Mutating a nanobody against a KOW domain-containing protein

The nanobody covers a patch of β-strands and loops on its target, a KOW domain-containing protein. The surface combines aliphatic and aromatic side chains with acidic residues and accessible backbone groups. All structures and effects on binding described here are computed estimates, and none has been measured.

Target sequence: MKFTTGKYVEVNGTKFYQGERVQVVSKSGQGYVGRIIDIDDNSIHLNVIGISWEIQAFFDTIEYIGRAE

Starting nanobody: QVQLQESGGGTVQPGGSLKLSCSAAPELAKIATSMGWFRQAPGQEREFVAGIRWSSGRAYYADSVKGRFTISRDNAMNAVYLQMNSVKAEDTAVYYCAASGGFGRSSGRSAVDYWGQGTQVTVSS

The predicted pose of the binder on its target:
């Protein structure tokens, strides 16, 4: 029997899974709403709502992350 | 300073093919996390066409071009290409190369940090 597990990133006890819509704000104040499309060791990849463009958000640049729905 | 430069635009018949090229300055290529193409037709807003996630080479497309356009890259040349096949009148637009250096690692106020000057593609019978 095979099990498939989702990827997530945990921040302050809150888990955010691939496929979730999130708001991220950088330490410099840039903010976007996007859907998590991938998670790697040091970043999340977002598809930015409204323009269908991917950005990579490195963990060390994130000031805030929260669910956007 | 030019960071992205497009070439390959021109006139093509409906159903035909055209290949666009975009070269990135070496310093941009070192930090880019996403590169790709947008387009803008007269009287319309600039719209996404195709992109490459730079870390993996994974391509992604607007629904309107899936199956007809292919984006690819050449890391040695710091270049991104858009192969346009089965072109339609609605593909007529100025095509812009686009790039991002990553969230919080560039000074841009939008998700796209760098734009080329644009190259015209005209689909005309």
């Amino acid at each position: 029997m095979k099990f498939t597990t989702g990827k997530y990133v945990e921040v302050n006890g809150t888990k955010f899974y691939q496929g979730e819509r999130v708001q991220v704000v950088s330490k410099s104040g840039q903010g976007y709403v996007g859907r998590i499309i991938d998670i790697d060791d040091n970043s999340i990849h977002l598809n930015v709502i409204g323009i269908s463009w991917e950005i990579q958000a490195f963990f060390d640049t994130i000031e805030y992350i929260g669910r956007a729905e | 300073q030019v960071q992205l430069q497009e070439s390959g635009g021109g006139t093509v018949q409906p159903g035909g093919s055209l290949k666009l090229s975009c070269s990135a300055a070496p310093e941009l290529a070192k930090i880019a996390t996403s590169m790709g193409w947008f387009r803008q037709a007269p009287g319309q807003e600039r719209e996404f066409v195709a992109g490459i996630r730079w870390s993996s080479g994974r391509a992604y497309y607007a629904d309107s071009v899936k199956g007809r356009f292919t984006i690819s890259r050449d890391n040695a040349m710091n270049a991104v290409y858009l192969q346009m096949n089965s072109v339609k009148a609605e593909d007529t637009a100025v095509y812009y190369c686009a790039a991002s250096g990553g969230f919080g690692r560039s000074s841009g106020r939008s998700a796209v940090d760098y734009w080329g000057q644009g190259t015209q593609v005209t689909v005309s019978s």

Residues are numbered sequentially along each chain, without an antibody numbering scheme. At the start, the binder's CDRs and framework surround target Trp53, CDR2 reaches target Asp38 and Glu54, and CDR3 extends toward target Val24 and Tyr32. Each trial mutates the best design so far, called the incumbent, and is compared with it.

Trial 1. Ser110Asn, in CDR3, leaves predicted affinity essentially unchanged. Both residues hydrogen-bond to target Tyr32 through their backbone, so the new amide has no evident job in this pose. The starting design remains the incumbent.

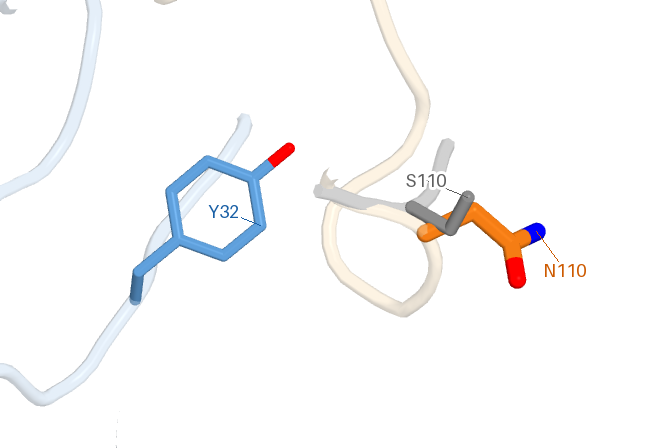
Ser110Asn beside target Tyr32, with the old side chain in gray, the new one in orange and target residues in blue. Throughout, dashed lines are the polar contacts of just the one model drawn; the text counts only contacts that most of the models share.

Trial 2. Tyr60Arg in CDR2 and Phe103Gln in CDR3 together give a much lower predicted affinity. Binder Tyr60 lies against target Trp53 and Glu54, while Phe103 sits among target Val24, Val25, Tyr32, Ala57 and Ile62. The variant cannot be placed reliably. Losing the aromatic rings is a plausible cause, but their shares cannot be separated.

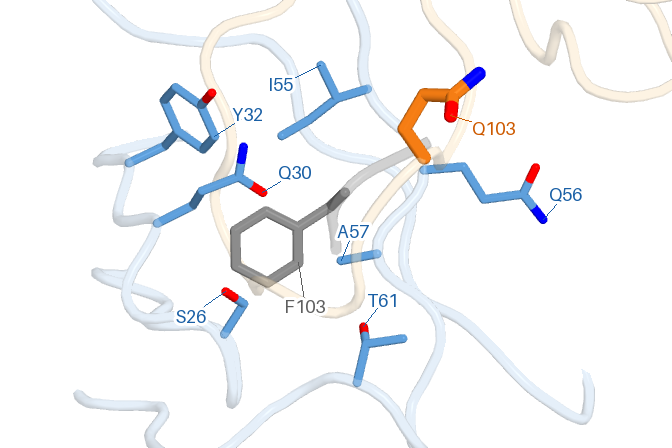
Phe103Gln laid onto the earlier design's pose, near target Tyr32, Gln56 and Ala57.

Trial 3. With Arg53His in CDR2 and Ser100Ile in CDR3, the design underperforms badly in silico. Binder Arg53 forms salt bridges with target Asp38 and Glu54, and Ser100 hydrogen-bonds to target Trp53. No dependable pose emerges for the variant. Histidine is shorter and mostly uncharged, and isoleucine is bulkier and lacks a hydroxyl, so either could be responsible.

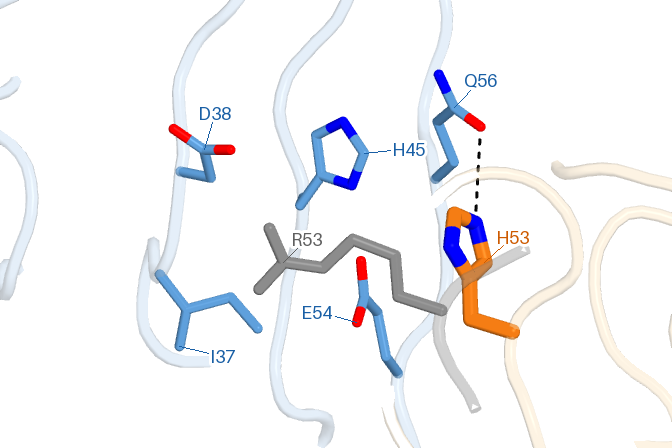
Arg53His near target Asp38, His45 and Glu54.

Trial 4. Gly101Leu, in CDR3, lowers predicted affinity. Neither residue touches the target consistently, yet binder Ala98 loses contact with target Trp53, and Ala111 with target Val48. Replacing a flexible glycine may shift the surrounding loop.

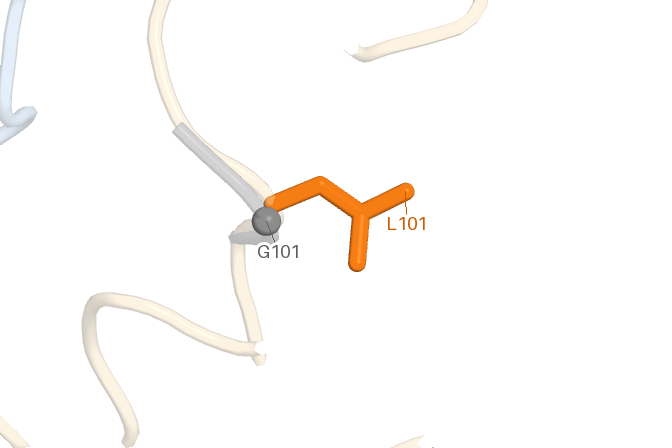
Gly101Leu, with no target residue close enough to be drawn.

Trial 5. Ser34Asn, in CDR1, outperforms the incumbent in silico and replaces it. Asparagine stays against target Trp53 but gives up serine's hydrogen bond to the target Glu54 backbone. Binder Arg53 gains close contact with target Asp38, and Ala111 meets target Ile51. Meanwhile, Ser100 loses its hydrogen bond to target Trp53, and Ser110 its bond to target Tyr32. The benefit may come from this resettling of the interface.

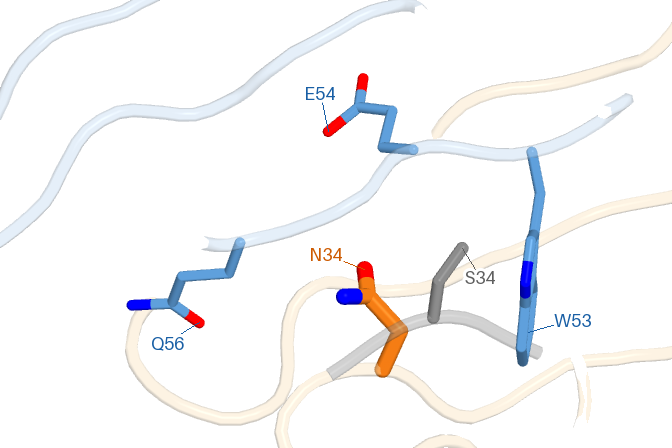
Ser34Asn beside target Trp53, Glu54 and Gln56.

Trial 6. Predicted affinity falls sharply with Thr33Asn, in CDR1. Both side chains rest against target Gln56 and Phe58, and binder Asn34 even gains a hydrogen bond to the target Glu54 backbone. The contacts do not explain the drop, although threonine's methyl group may suit the phenylalanine ring better than an amide does.

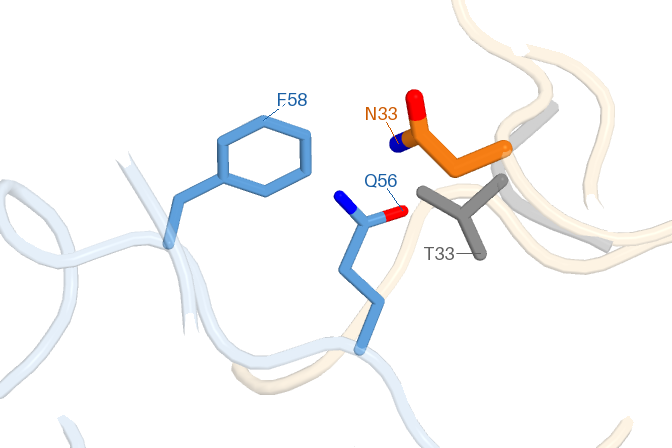
Thr33Asn next to target Gln56 and Phe58.

Trial 7. Phe103Thr underperforms in silico by a wide margin. Threonine keeps the backbone pairing with target Gln56, still touches Ala57, and hydrogen-bonds to Thr61 and the Phe58 backbone. However, it cannot reach target Val24, Val25, Ser26, Tyr32 or Ile62. Polar bonds apparently do not repay the loss of a large nonpolar ring here, which also fits trial 2.

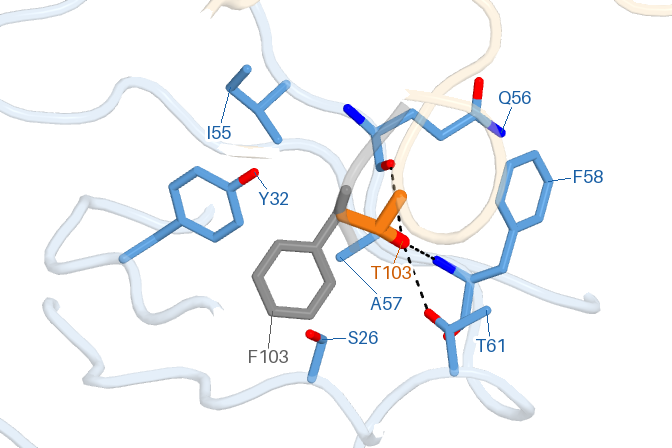
Phe103Thr among target Tyr32, Gln56, Ala57, Phe58 and Thr61.

Trial 8. Combining Ser100Phe and Ser106Asn in CDR3 makes predicted affinity far lower. Phe100 touches target Trp53 as serine does, while Asn106 loses serine's faint contact with target Gln30. Binder Ala111 parts from target Ile51 and Trp53, and Phe103 trades target Ile62 for Ile55. A bulky ring may displace the loop, but neither mutation is tested alone.

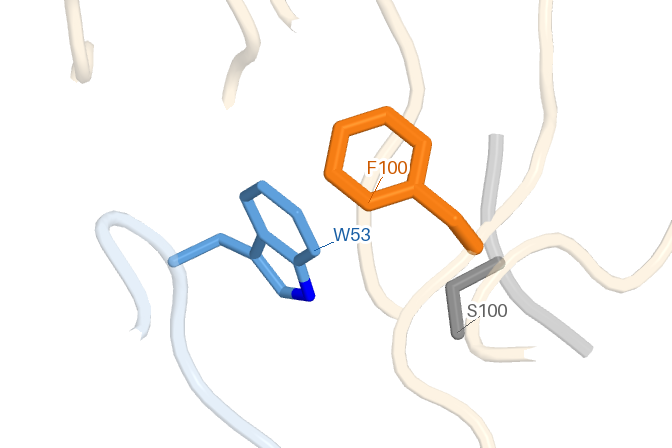
Ser100Phe beside target Trp53.

Trial 9. Asn34Lys in CDR1, paired with Ala111Ile in CDR3, underperforms severely in silico. In the incumbent, Asn34 touches target Trp53, while Ala111 touches target Ile51 and bonds to Trp53 through its backbone. The variant's position is too uncertain to read contacts from. Either larger side chain could crowd the tryptophan.

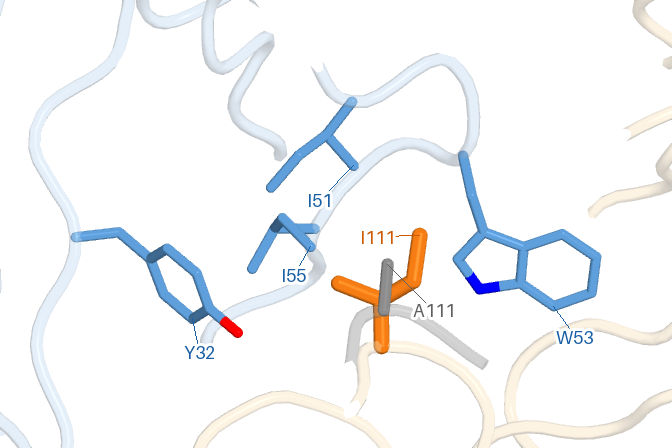
Ala111Ile near target Tyr32, Ile51, Trp53 and Ile55.

Trial 10. Arg53Leu brings a steep fall in predicted affinity. Leucine retains contact with target His45 but cannot form salt bridges with target Asp38 and Glu54. Binder Arg58 pairs with Glu54 instead, without rescuing the design. Together with trial 3, this suggests that the acidic patch favors a long, positive side chain at binder position 53.

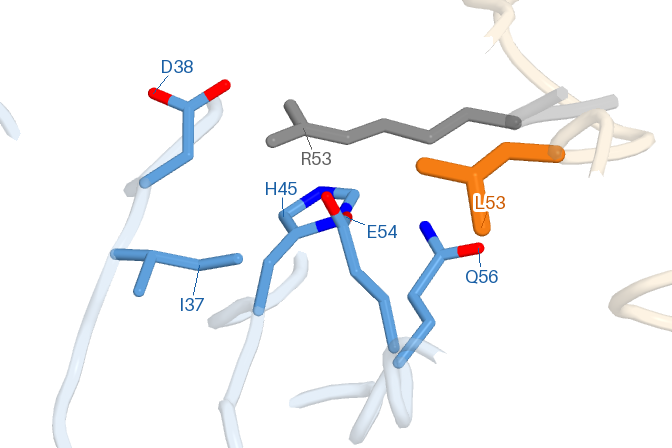
Arg53Leu facing target Asp38, His45 and Glu54.

Trial 11. For Ala98Val, in CDR3, predicted affinity is lower. Alanine only grazes target Trp53, whereas valine makes firm contact, so the contacts alone do not account for the result. The branched side chain may be too large for the space around the ring.

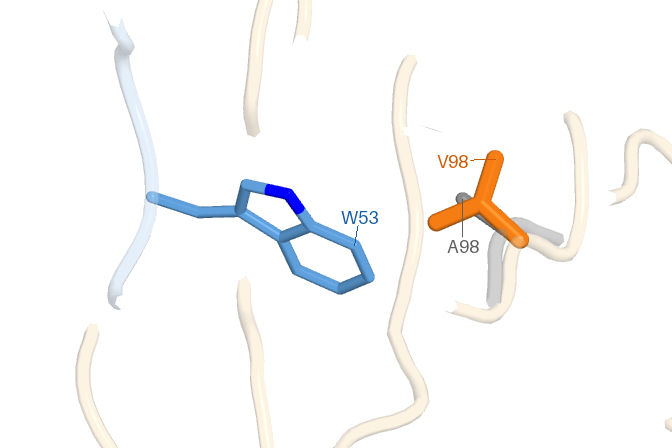
Ala98Val beside target Trp53.

Trial 12. Tyr60Ile with Val112Thr, in CDR3, underperforms in silico. Both new residues still touch target Trp53, but Ile60 loses tyrosine's contact with target Glu54 and the hydrogen bond to its backbone. Binder Phe48 also leaves Trp53, and Phe103 leaves target Ile62. The lost hydroxyl at position 60 and the added polarity at 112 could each contribute.

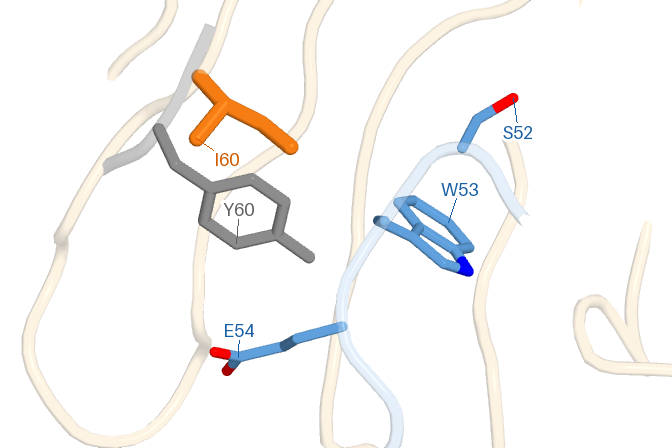
Tyr60Ile near target Ser52, Trp53 and Glu54.

Trial 13. Ser106Tyr lowers predicted affinity. Serine brushes target Gln30, while tyrosine finds no stable partner, so the ring seems to add bulk for no return. As in trial 6, binder Asn34 gains a bond to the target Glu54 backbone, a reminder that an extra hydrogen bond need not signal improvement.

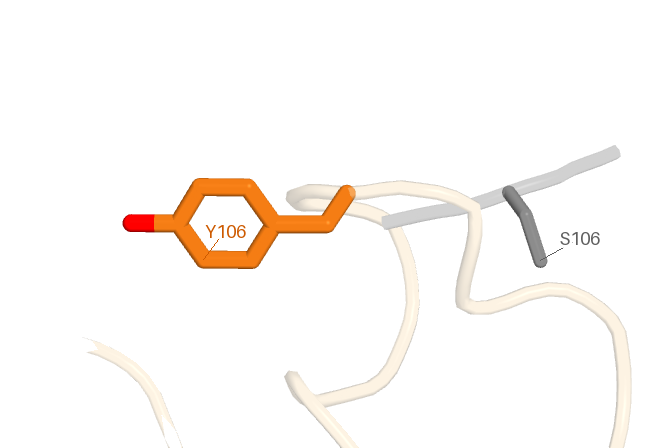
Ser106Tyr, with the old binder laid onto the new pose and no target residue close enough to be drawn.

Trial 14. Tyr60Trp underperforms the incumbent in silico. Tryptophan keeps contact with target Trp53 and Glu54, but its hydrogen bond goes to the backbone of target Ser52 instead of Glu54. Binder Ala111 loses its hold on target Ile51 and Trp53. Every replacement tried for Tyr60 appears in a poorer design, suggesting that tyrosine's size and hydroxyl suit this site.

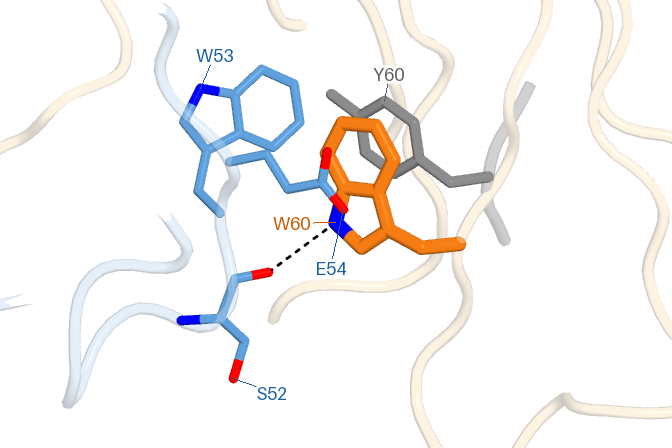
Tyr60Trp alongside target Ser52, Trp53 and Glu54.

Trial 15. Ser110Asn, now on the Asn34 background, gives a higher predicted affinity and is carried forward. Here Ser110 has no lasting target contact, whereas Asn110 hydrogen-bonds to the side chain and backbone of target Ser52 and, through its own backbone, to Trp53. Binder Ala111 loses its bond to Trp53, and Phe103 gains contact with target Thr61. The same mutation is neutral in trial 1, so Ser34Asn may have brought the amide within reach of Ser52.

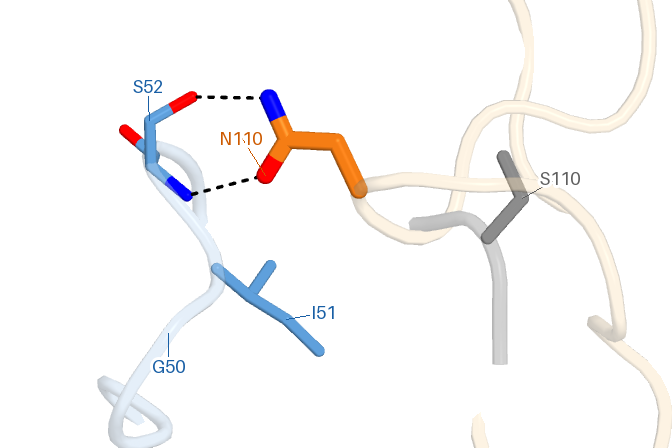
Ser110Asn near target Gly50, Ile51 and Ser52, with the old binder laid onto the new pose.

Trial 16. With Ser106Arg and the reversion Asn110Ser, predicted affinity is much lower. In this incumbent, the Ser106 backbone bonds to target Gln30, but Arg106 makes no consistent contact. Ser110 loses the bonds to target Ser52 and Trp53 and only skims target Tyr32. The reversion undoes the gain of trial 15, and the arginine may add to the cost.

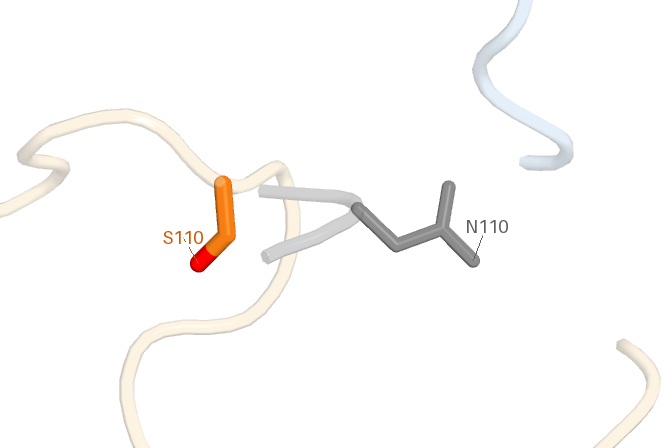
Asn110Ser, with the old binder laid onto the new pose and no target residue close enough to be drawn.

Trial 17. Gly101Leu and Ser106Asn together outperform the incumbent in silico, and both are kept. Asn106 preserves the backbone bond to target Gln30 and adds a hydrogen bond to target Tyr32. Leu101 makes no regular target contact, though binder Ala98 now rests against target Trp53. Each mutation appears earlier in a losing design, in trials 4 and 8, so their value seems to depend on context. Neither can be credited alone.

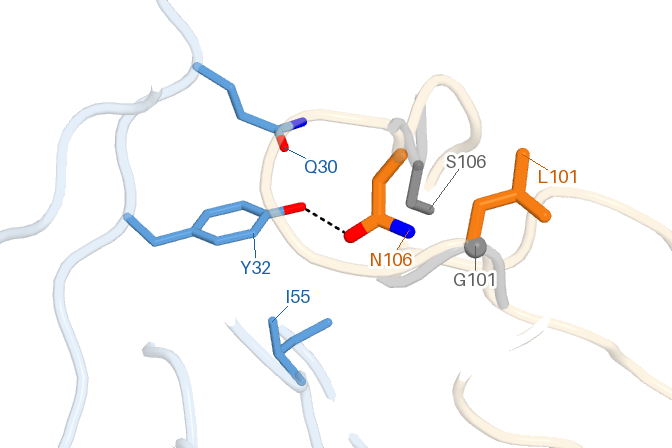
Ser106Asn and Gly101Leu near target Gln30, Tyr32 and Ile55.

The best design overall carries Ser34Asn, Gly101Leu, Ser106Asn and Ser110Asn. Its predicted affinity is far higher than that of the starting nanobody, and its interface is modelled with confidence.

Final nanobody: QVQLQESGGGTVQPGGSLKLSCSAAPELAKIATNMGWFRQAPGQEREFVAGIRWSSGRAYYADSVKGRFTISRDNAMNAVYLQMNSVKAEDTAVYYCAASLGFGRNSGRNAVDYWGQGTQVTVSS

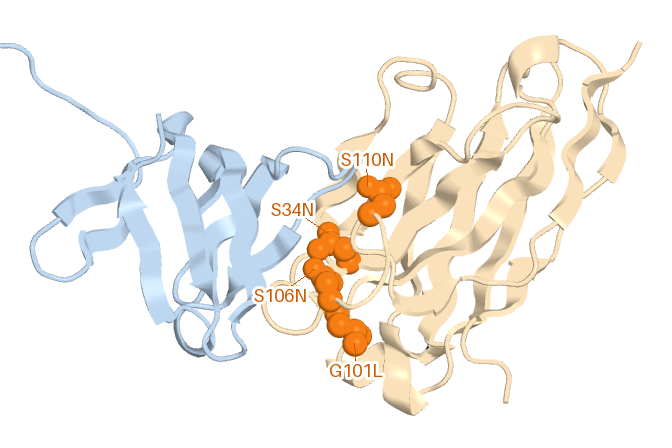
The final complex, with the target in pale blue, the binder in pale orange and the side chains that differ from the start as orange spheres.

The predictions favor a binder that surrounds target Trp53 without crowding it. Binder Phe38, Phe48, Tyr60 and Val112 supply nonpolar surface, alongside compact Asn34, Ala98, Ser100 and Ala111. Position 103 prefers a large nonpolar ring for the site around target Val24, Tyr32 and Ile62. Position 53 prefers arginine against target Asp38 and Glu54, position 60 tyrosine reaching the Glu54 backbone, and position 33 threonine beside target Gln56.

In the right loop context, the predictions also favor asparagine at binder position 110, facing target Ser52, and at 106, facing target Gln30 and Tyr32, the latter in company with Leu101. They disfavor removing the charge at 53, shrinking the ring at 103, adding bulk at 60 or 98, and placing large side chains at 100 or 106, although the evidence at 100 comes only from paired mutations.